Biochemist: The target is phenylpyruvate tautomerase PptA from Alphaproteobacteria: MPIMFLSAAEGTFDQAAKDEIAEKLTDLGAECERLARTPFIRSTTYLHFCDLPAGDIYHGGKRATAKIATLLVNALEGGFDATAKEVFMERATKILGDASGQSGRVPAYVIFRDVSNISLGLFGGTATLKDLREPDPDAKPI

The starting minibinder is: MTLEEFAERVGDTDALVALAEVLRARPEGRRAFMAALASLNDLQADLYYVAVRRHGRGEMTPDELLAQLDRIANQ

This is the structural model for those sequences.
């Protein structure tokens, strides 16, 4: 946790950039949500890169000429409080800008979707914020 | 970090004035705040800057601010 989707045009992030984004966003998310720092909990953070053909990316009603990106962050309600969301948005935007060679005003959306624990399942069952912050110490990573 | 470094990073005079009023009115909170500044890591510091700015925008009460800062400092 969280479960993230990052949409951008193919070529916006090369493989080295993707590896760096995944590492940094995983660390940032865990710290902002105050998750347990175990290999098991870390392994429950998902990030999918959704690379789109350049002709499928638009902004302002036109084919994109800027390296726009959208990061969707699905997390248990209450995991990111309002202060943590704002810090995550600021830092995630910098991470994406650095990874795509952009500085200053980075055209990245960061969108939170808070999900109740009854609407989120992993391993065939629901999970709570307490489970993520105080996991079974014997749980093995995925 | 020093209080001067913190104030520069917050970068919002109205938020800093509001913080100063909270700390003046709550001596135990002021002592905890000053002690925590010495040991914040980079993420804790960013959480502090944003919390102070949010309070300055009216998004939390003084007691909510101090409770949040204490939680950040202890995690």

All structures and binding effects discussed here come from prediction rather than measurement.

What happens on changing the binder's serine 39 to glycine and leucine 47 to phenylalanine?

Structural biologist: Predicted binding is much stronger, and this mutant becomes the baseline. In binder helix 4, Leu47 rests against target Thr83, Ala84 and Val87; Phe47 trades Thr83 for Cys32. The larger ring may fill this hydrophobic patch better. Position 39, in helix 3, makes no lasting contact either way, but the edits aren't tested separately.

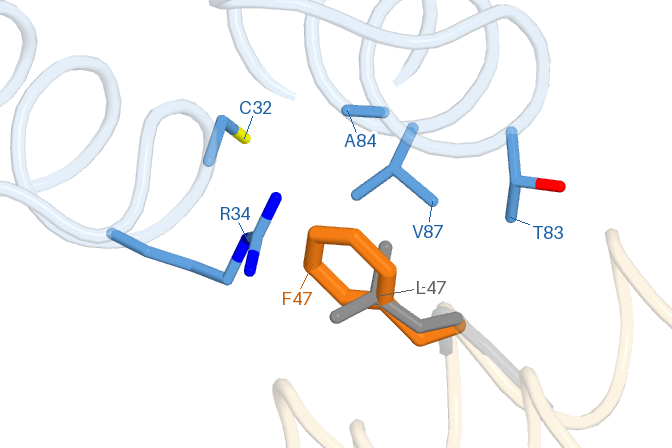
Leucine 47 to phenylalanine, with the old side chain gray, the new one orange, and target residues including Cys32, Ala84 and Val87 blue. These views use one predicted model apiece and draw its polar contacts as dashes; a bond that most other predictions lack is treated as absent in the text.

Biochemist: What about phenylalanine 47 to isoleucine with alanine 51 to serine?

Structural biologist: That mutant is a much poorer predicted binder. No reliable pose emerges, so contacts can't explain it. Ala51 only grazes target Thr83, making the lost ring a plausible cause.

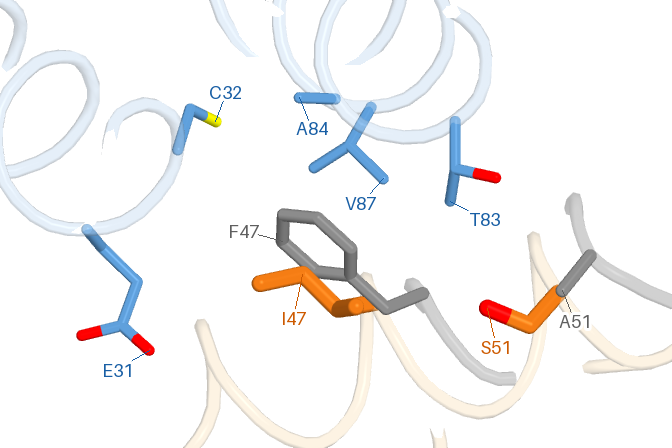
Phenylalanine 47 to isoleucine and alanine 51 to serine, with target Cys32, Thr83 and Val87.

Biochemist: And leucine 43 to arginine with arginine 54 to leucine, both in helix 4?

Structural biologist: Predicted binding is far weaker, and the binder's placement is uncertain. In the baseline, Leu43 lies against target Glu31 and Arg91, while Arg54 touches target Ala82 and hydrogen-bonds to Thr83. Disturbing either site could matter.

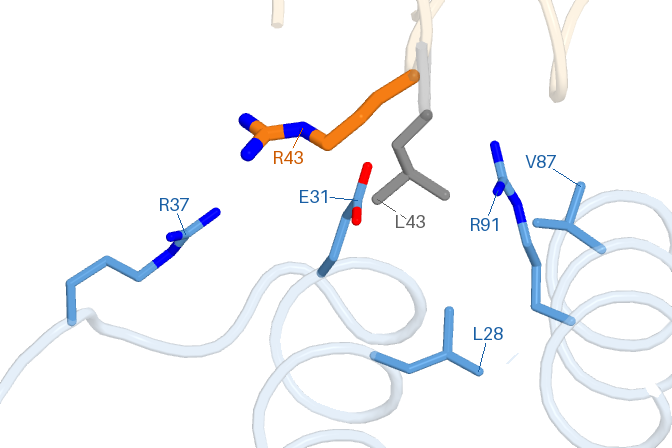
Leucine 43 to arginine, with target Leu28, Glu31 and Arg91.

Biochemist: Suppose we change leucine 43 to phenylalanine and arginine 54 to lysine?

Structural biologist: Predicted binding is again much weaker. Phe43 keeps leucine's partners, while Lys54 exchanges the hydrogen bond to target Thr83 for a salt bridge with Glu86. Binder Asp42 also loses its backbone hydrogen bond to target Arg91. The new charge pair apparently can't compensate.

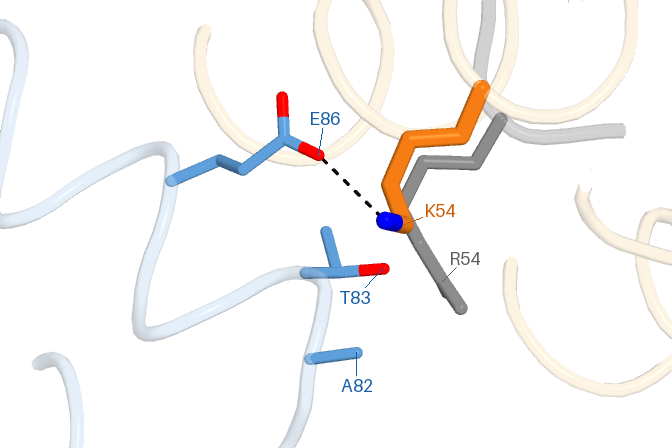
Arginine 54 to lysine, with target Ala82, Thr83 and Glu86.

Biochemist: How about methionine 1 to proline and tyrosine 49 to arginine?

Structural biologist: This is a better predicted binder, so both edits join the baseline. Tyr49, in helix 4, has no stable partner on the target, whereas Arg49 forms a salt bridge with target Glu90. Binder Asp42 gains another with target Arg91. Since position 1 stays out of contact, charge pairing is the likelier explanation, though it isn't isolated.

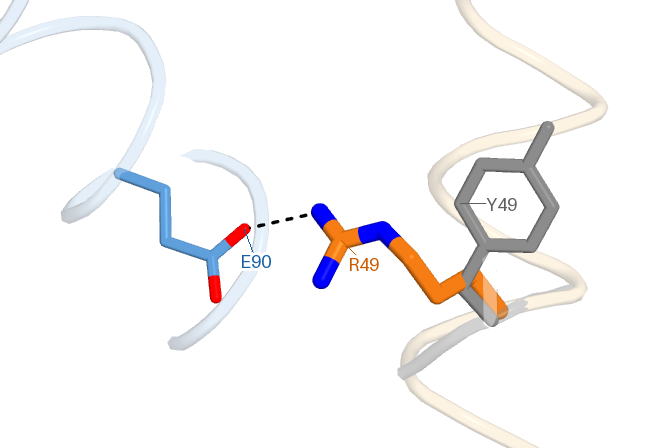
Tyrosine 49 to arginine, with target Glu90.

Biochemist: From there, what of phenylalanine 47 to serine and methionine 60 to isoleucine?

Structural biologist: Predicted binding is far weaker. Small, polar Ser47 only brushes target Thr83 and Val87, probably leaving the hydrophobic patch poorly covered. Binder loop position 60 also loses its faint contact with Thr83.

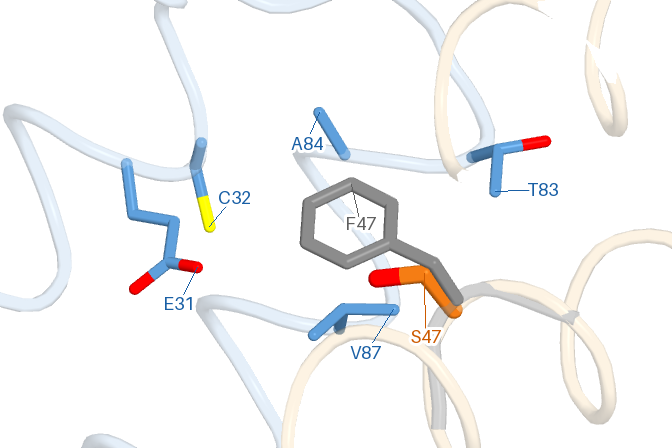
Phenylalanine 47 to serine, with target Cys32, Ala84 and Val87.

Biochemist: And aspartate 42 to tryptophan with arginine 71 to methionine?

Structural biologist: They give a much poorer predicted binder. Asp42 in helix 4 pairs with target Arg91, and Arg71 in helix 5 with target Asp81. Their neutral replacements hardly reach the target. Losing those salt bridges seems to outweigh removing a positive charge beside target Arg34.

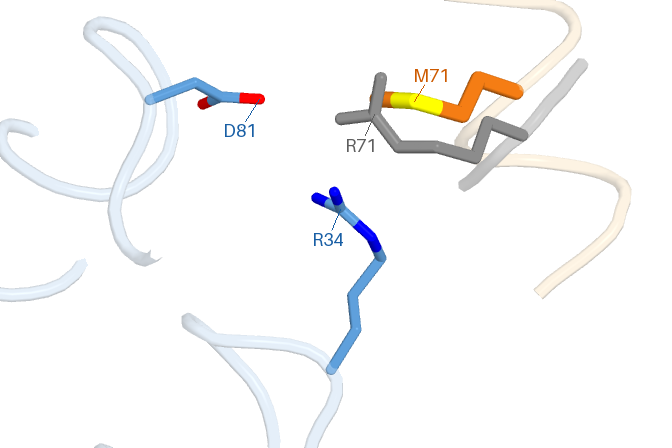
Arginine 71 to methionine, with target Arg34 and Asp81.

Biochemist: What do leucine 43 to valine and glutamate 59 to lysine do?

Structural biologist: They make predicted binding much weaker. The shorter Val43 retains target Glu31 but loses Arg91. The loop edit at 59 removes a like charge near target Glu86, and binder Arg54 now pairs with that glutamate, giving up its hydrogen bond to target Thr83. As with Lys54, this may be a poor exchange.

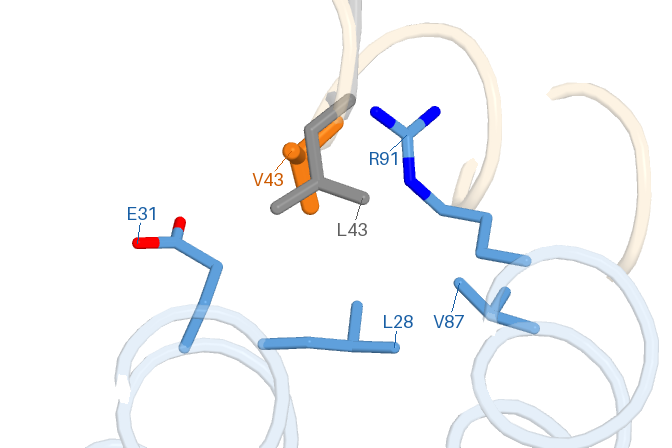
Leucine 43 to valine, with target Glu31 and Arg91.

Biochemist: How does leucine 43 to tyrosine fare with alanine 51 to proline?

Structural biologist: It's a far poorer predicted binder, with no dependable pose to interpret. Proline lacks the backbone hydrogen a helix needs and may distort helix 4, though the bulky tyrosine could also contribute.

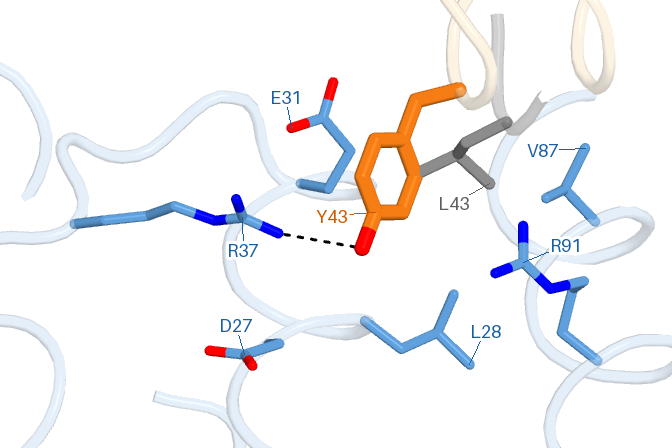
Leucine 43 to tyrosine, with target Leu28, Glu31 and Arg91.

Biochemist: What about phenylalanine 47 to methionine and arginine 49 to valine?

Structural biologist: Predicted binding is much weaker. Met47 still meets target Cys32 and Val87 but misses Ala84, and Val49 can't form the salt bridge with target Glu90. A flexible chain may substitute poorly for the ring, but the lost charge confounds that reading.

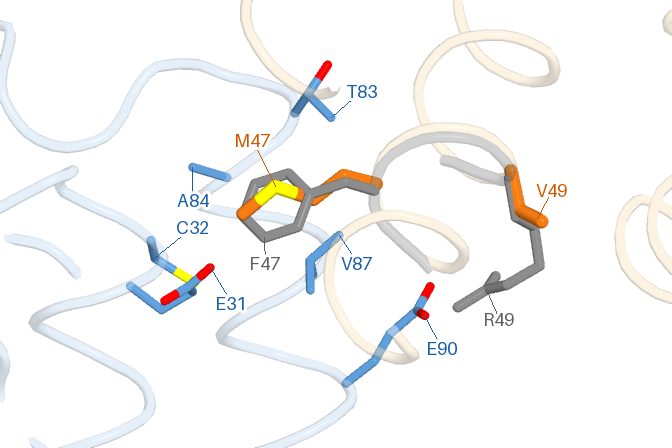
Phenylalanine 47 to methionine and arginine 49 to valine, with target Cys32, Ala84, Val87 and Glu90.

Biochemist: And arginine 54 to methionine with glutamine 75 to leucine, at the binder's tail?

Structural biologist: This mutant is a much poorer predicted binder. Met54 stays against target Ala82 and Thr83, and Leu75 against target Arg34, but the hydrogen bonds to target Thr83 and the Glu31 backbone disappear. Packing alone appears insufficient at one or both sites.

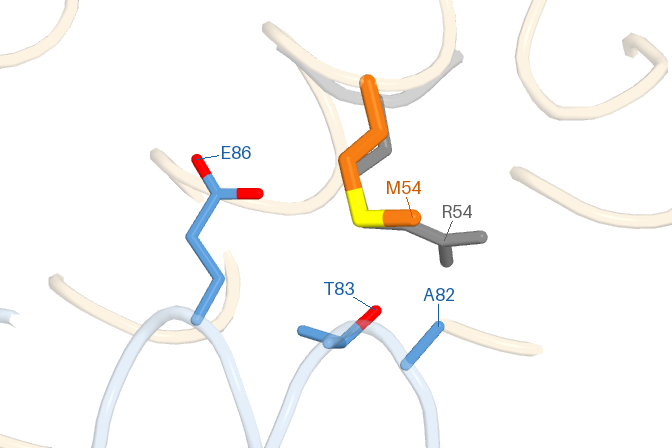
Arginine 54 to methionine, with target Ala82 and Thr83.

Biochemist: Suppose we change leucine 43 to serine and arginine 71 to isoleucine?

Structural biologist: Predicted binding becomes far weaker. Ser43 hydrogen-bonds to target Glu31 and Arg91, which may not repay the loss of leucine's packing, since water competes for such bonds. Ile71 still touches target Arg34 but can't pair with Asp81, and binder Asp42 loses its salt bridge too.

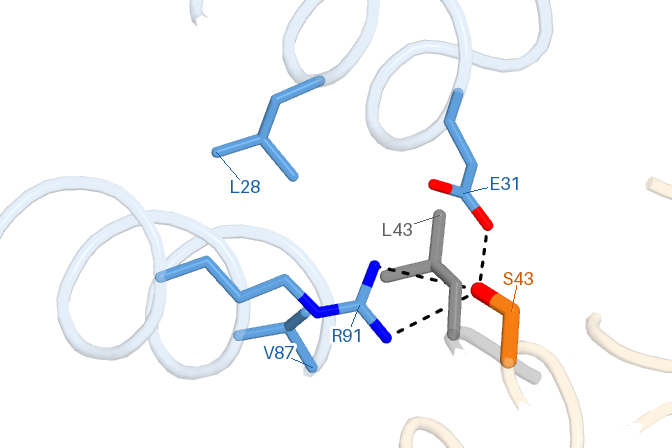
Leucine 43 to serine, with target Glu31 and Arg91.

Biochemist: What follows from arginine 49 to histidine and arginine 54 to leucine?

Structural biologist: Much weaker predicted binding. His49 scarcely reaches target Glu90, and Leu54 keeps its packing without the hydrogen bond to target Thr83. Binder Gln75 also loses its contacts. Binder Arg53 picks up salt bridges with target Glu86 and Glu90, apparently not enough to compensate.

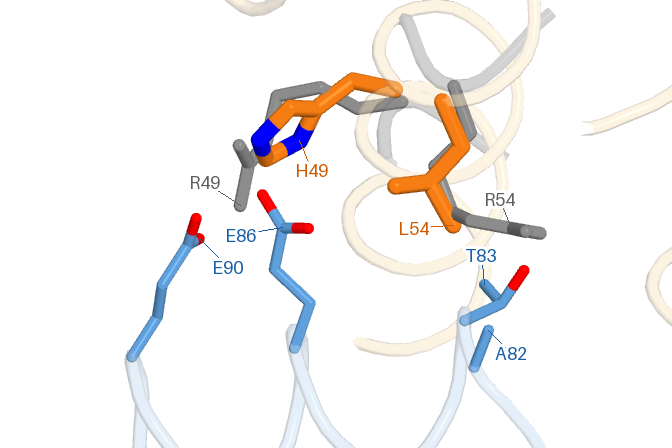
Arginine 54 to leucine and arginine 49 to histidine, with target Ala82, Thr83 and Glu90.

Biochemist: And leucine 43 to methionine with arginine 49 to asparagine?

Structural biologist: That's a poorer predicted binder. Met43 keeps leucine's contacts and adds target Leu28, but Asn49 loses target Glu90, and binder Gln75 loses its hydrogen bond. Binder Arg53 again pairs with target Glu86 and Glu90. The milder setback suggests methionine may be tolerable at 43, although it isn't tested alone.

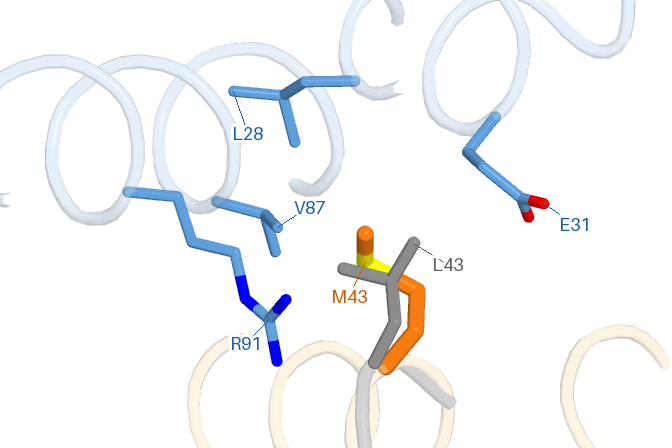
Leucine 43 to methionine, with target Leu28, Glu31 and Arg91.

Biochemist: How about valine 50 to leucine and arginine 54 to lysine?

Structural biologist: Predicted binding is far weaker, without a trustworthy pose. In the baseline, Val50 on helix 4 nestles among target Thr83, Glu86 and Val87. Leucine might crowd that space, but Lys54 also appears in an earlier mutant that fares badly.

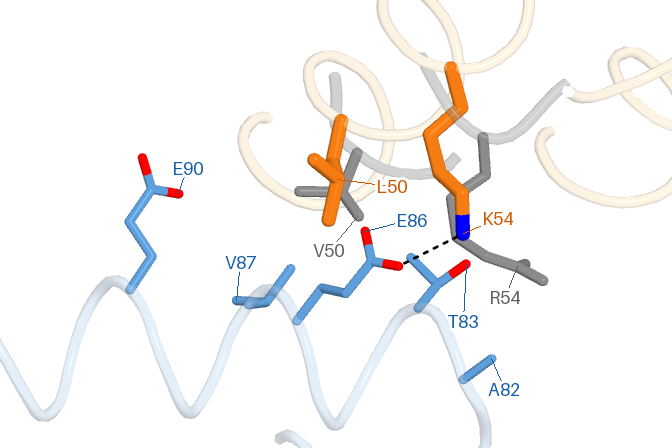
Valine 50 to leucine and arginine 54 to lysine, with target Thr83, Glu86 and Val87.

Biochemist: What about aspartate 46 to asparagine and valine 50 to glutamine?

Structural biologist: The mutant is a much poorer predicted binder. Its placement is too uncertain to show new contacts. Asparagine removes the charge that pairs with target Arg91, and glutamine puts a longer, polar chain in valine's space; either could hurt.

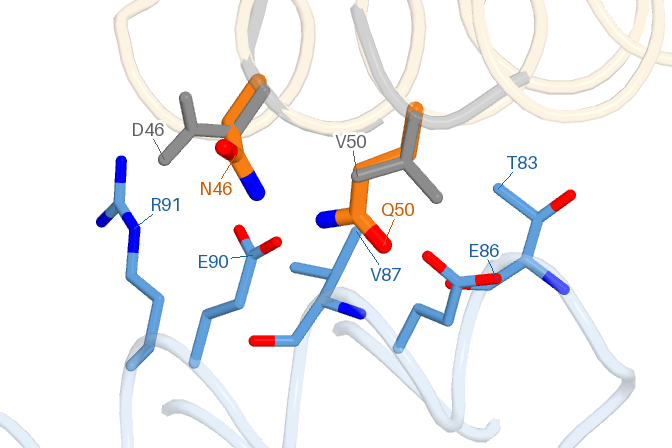
Valine 50 to glutamine and aspartate 46 to asparagine, laid onto the baseline's pose, with target Thr83, Val87 and Arg91.

Biochemist: Which design comes out best overall?

Structural biologist: The one carrying methionine 1 to proline, serine 39 to glycine, leucine 47 to phenylalanine and tyrosine 49 to arginine. Its predicted binding is much stronger than the starting design's, and its interface is modelled with confidence.

Its sequence is: PTLEEFAERVGDTDALVALAEVLRARPEGRRAFMAALAGLNDLQADFYRVAVRRHGRGEMTPDELLAQLDRIANQ

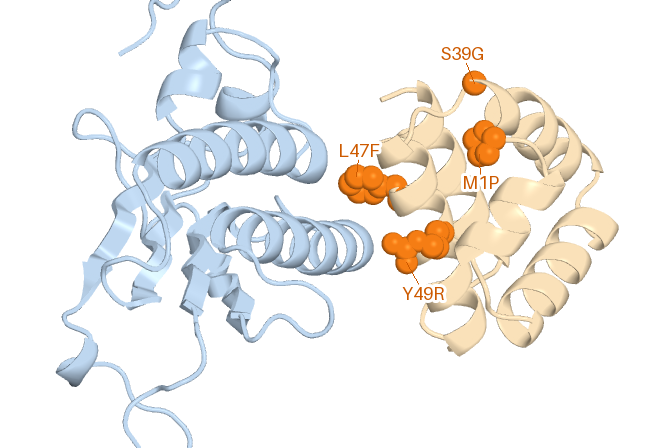
The whole final complex, with the target pale blue, the binder pale orange, and side chains that differ from the start as orange spheres.

Biochemist: So what does this target want from a binder?

Structural biologist: The predictions favor a hydrophobic center on binder helix 4: aromatic Phe47 against target Cys32, Ala84 and Val87, flanked by medium-sized Leu43 and compact Val50. Around it they favor complementary charges, with binder Asp42 and Asp46 facing target Arg91, and binder Arg49, Arg57 and Arg71 facing target Glu90, Glu86 and Asp81, respectively. Binder Arg54 and Gln68 hydrogen-bond to target Thr83, and binder Gln75 to the backbone of target Glu31.

Because the edits come in pairs, and Arg57 and Gln68 are never varied, individual roles remain inferences. Still, the predictions argue against removing the ring at 47, making 43 small, charged or aromatic, enlarging 50, replacing Arg54, neutralizing the salt bridges, or putting proline inside helix 4.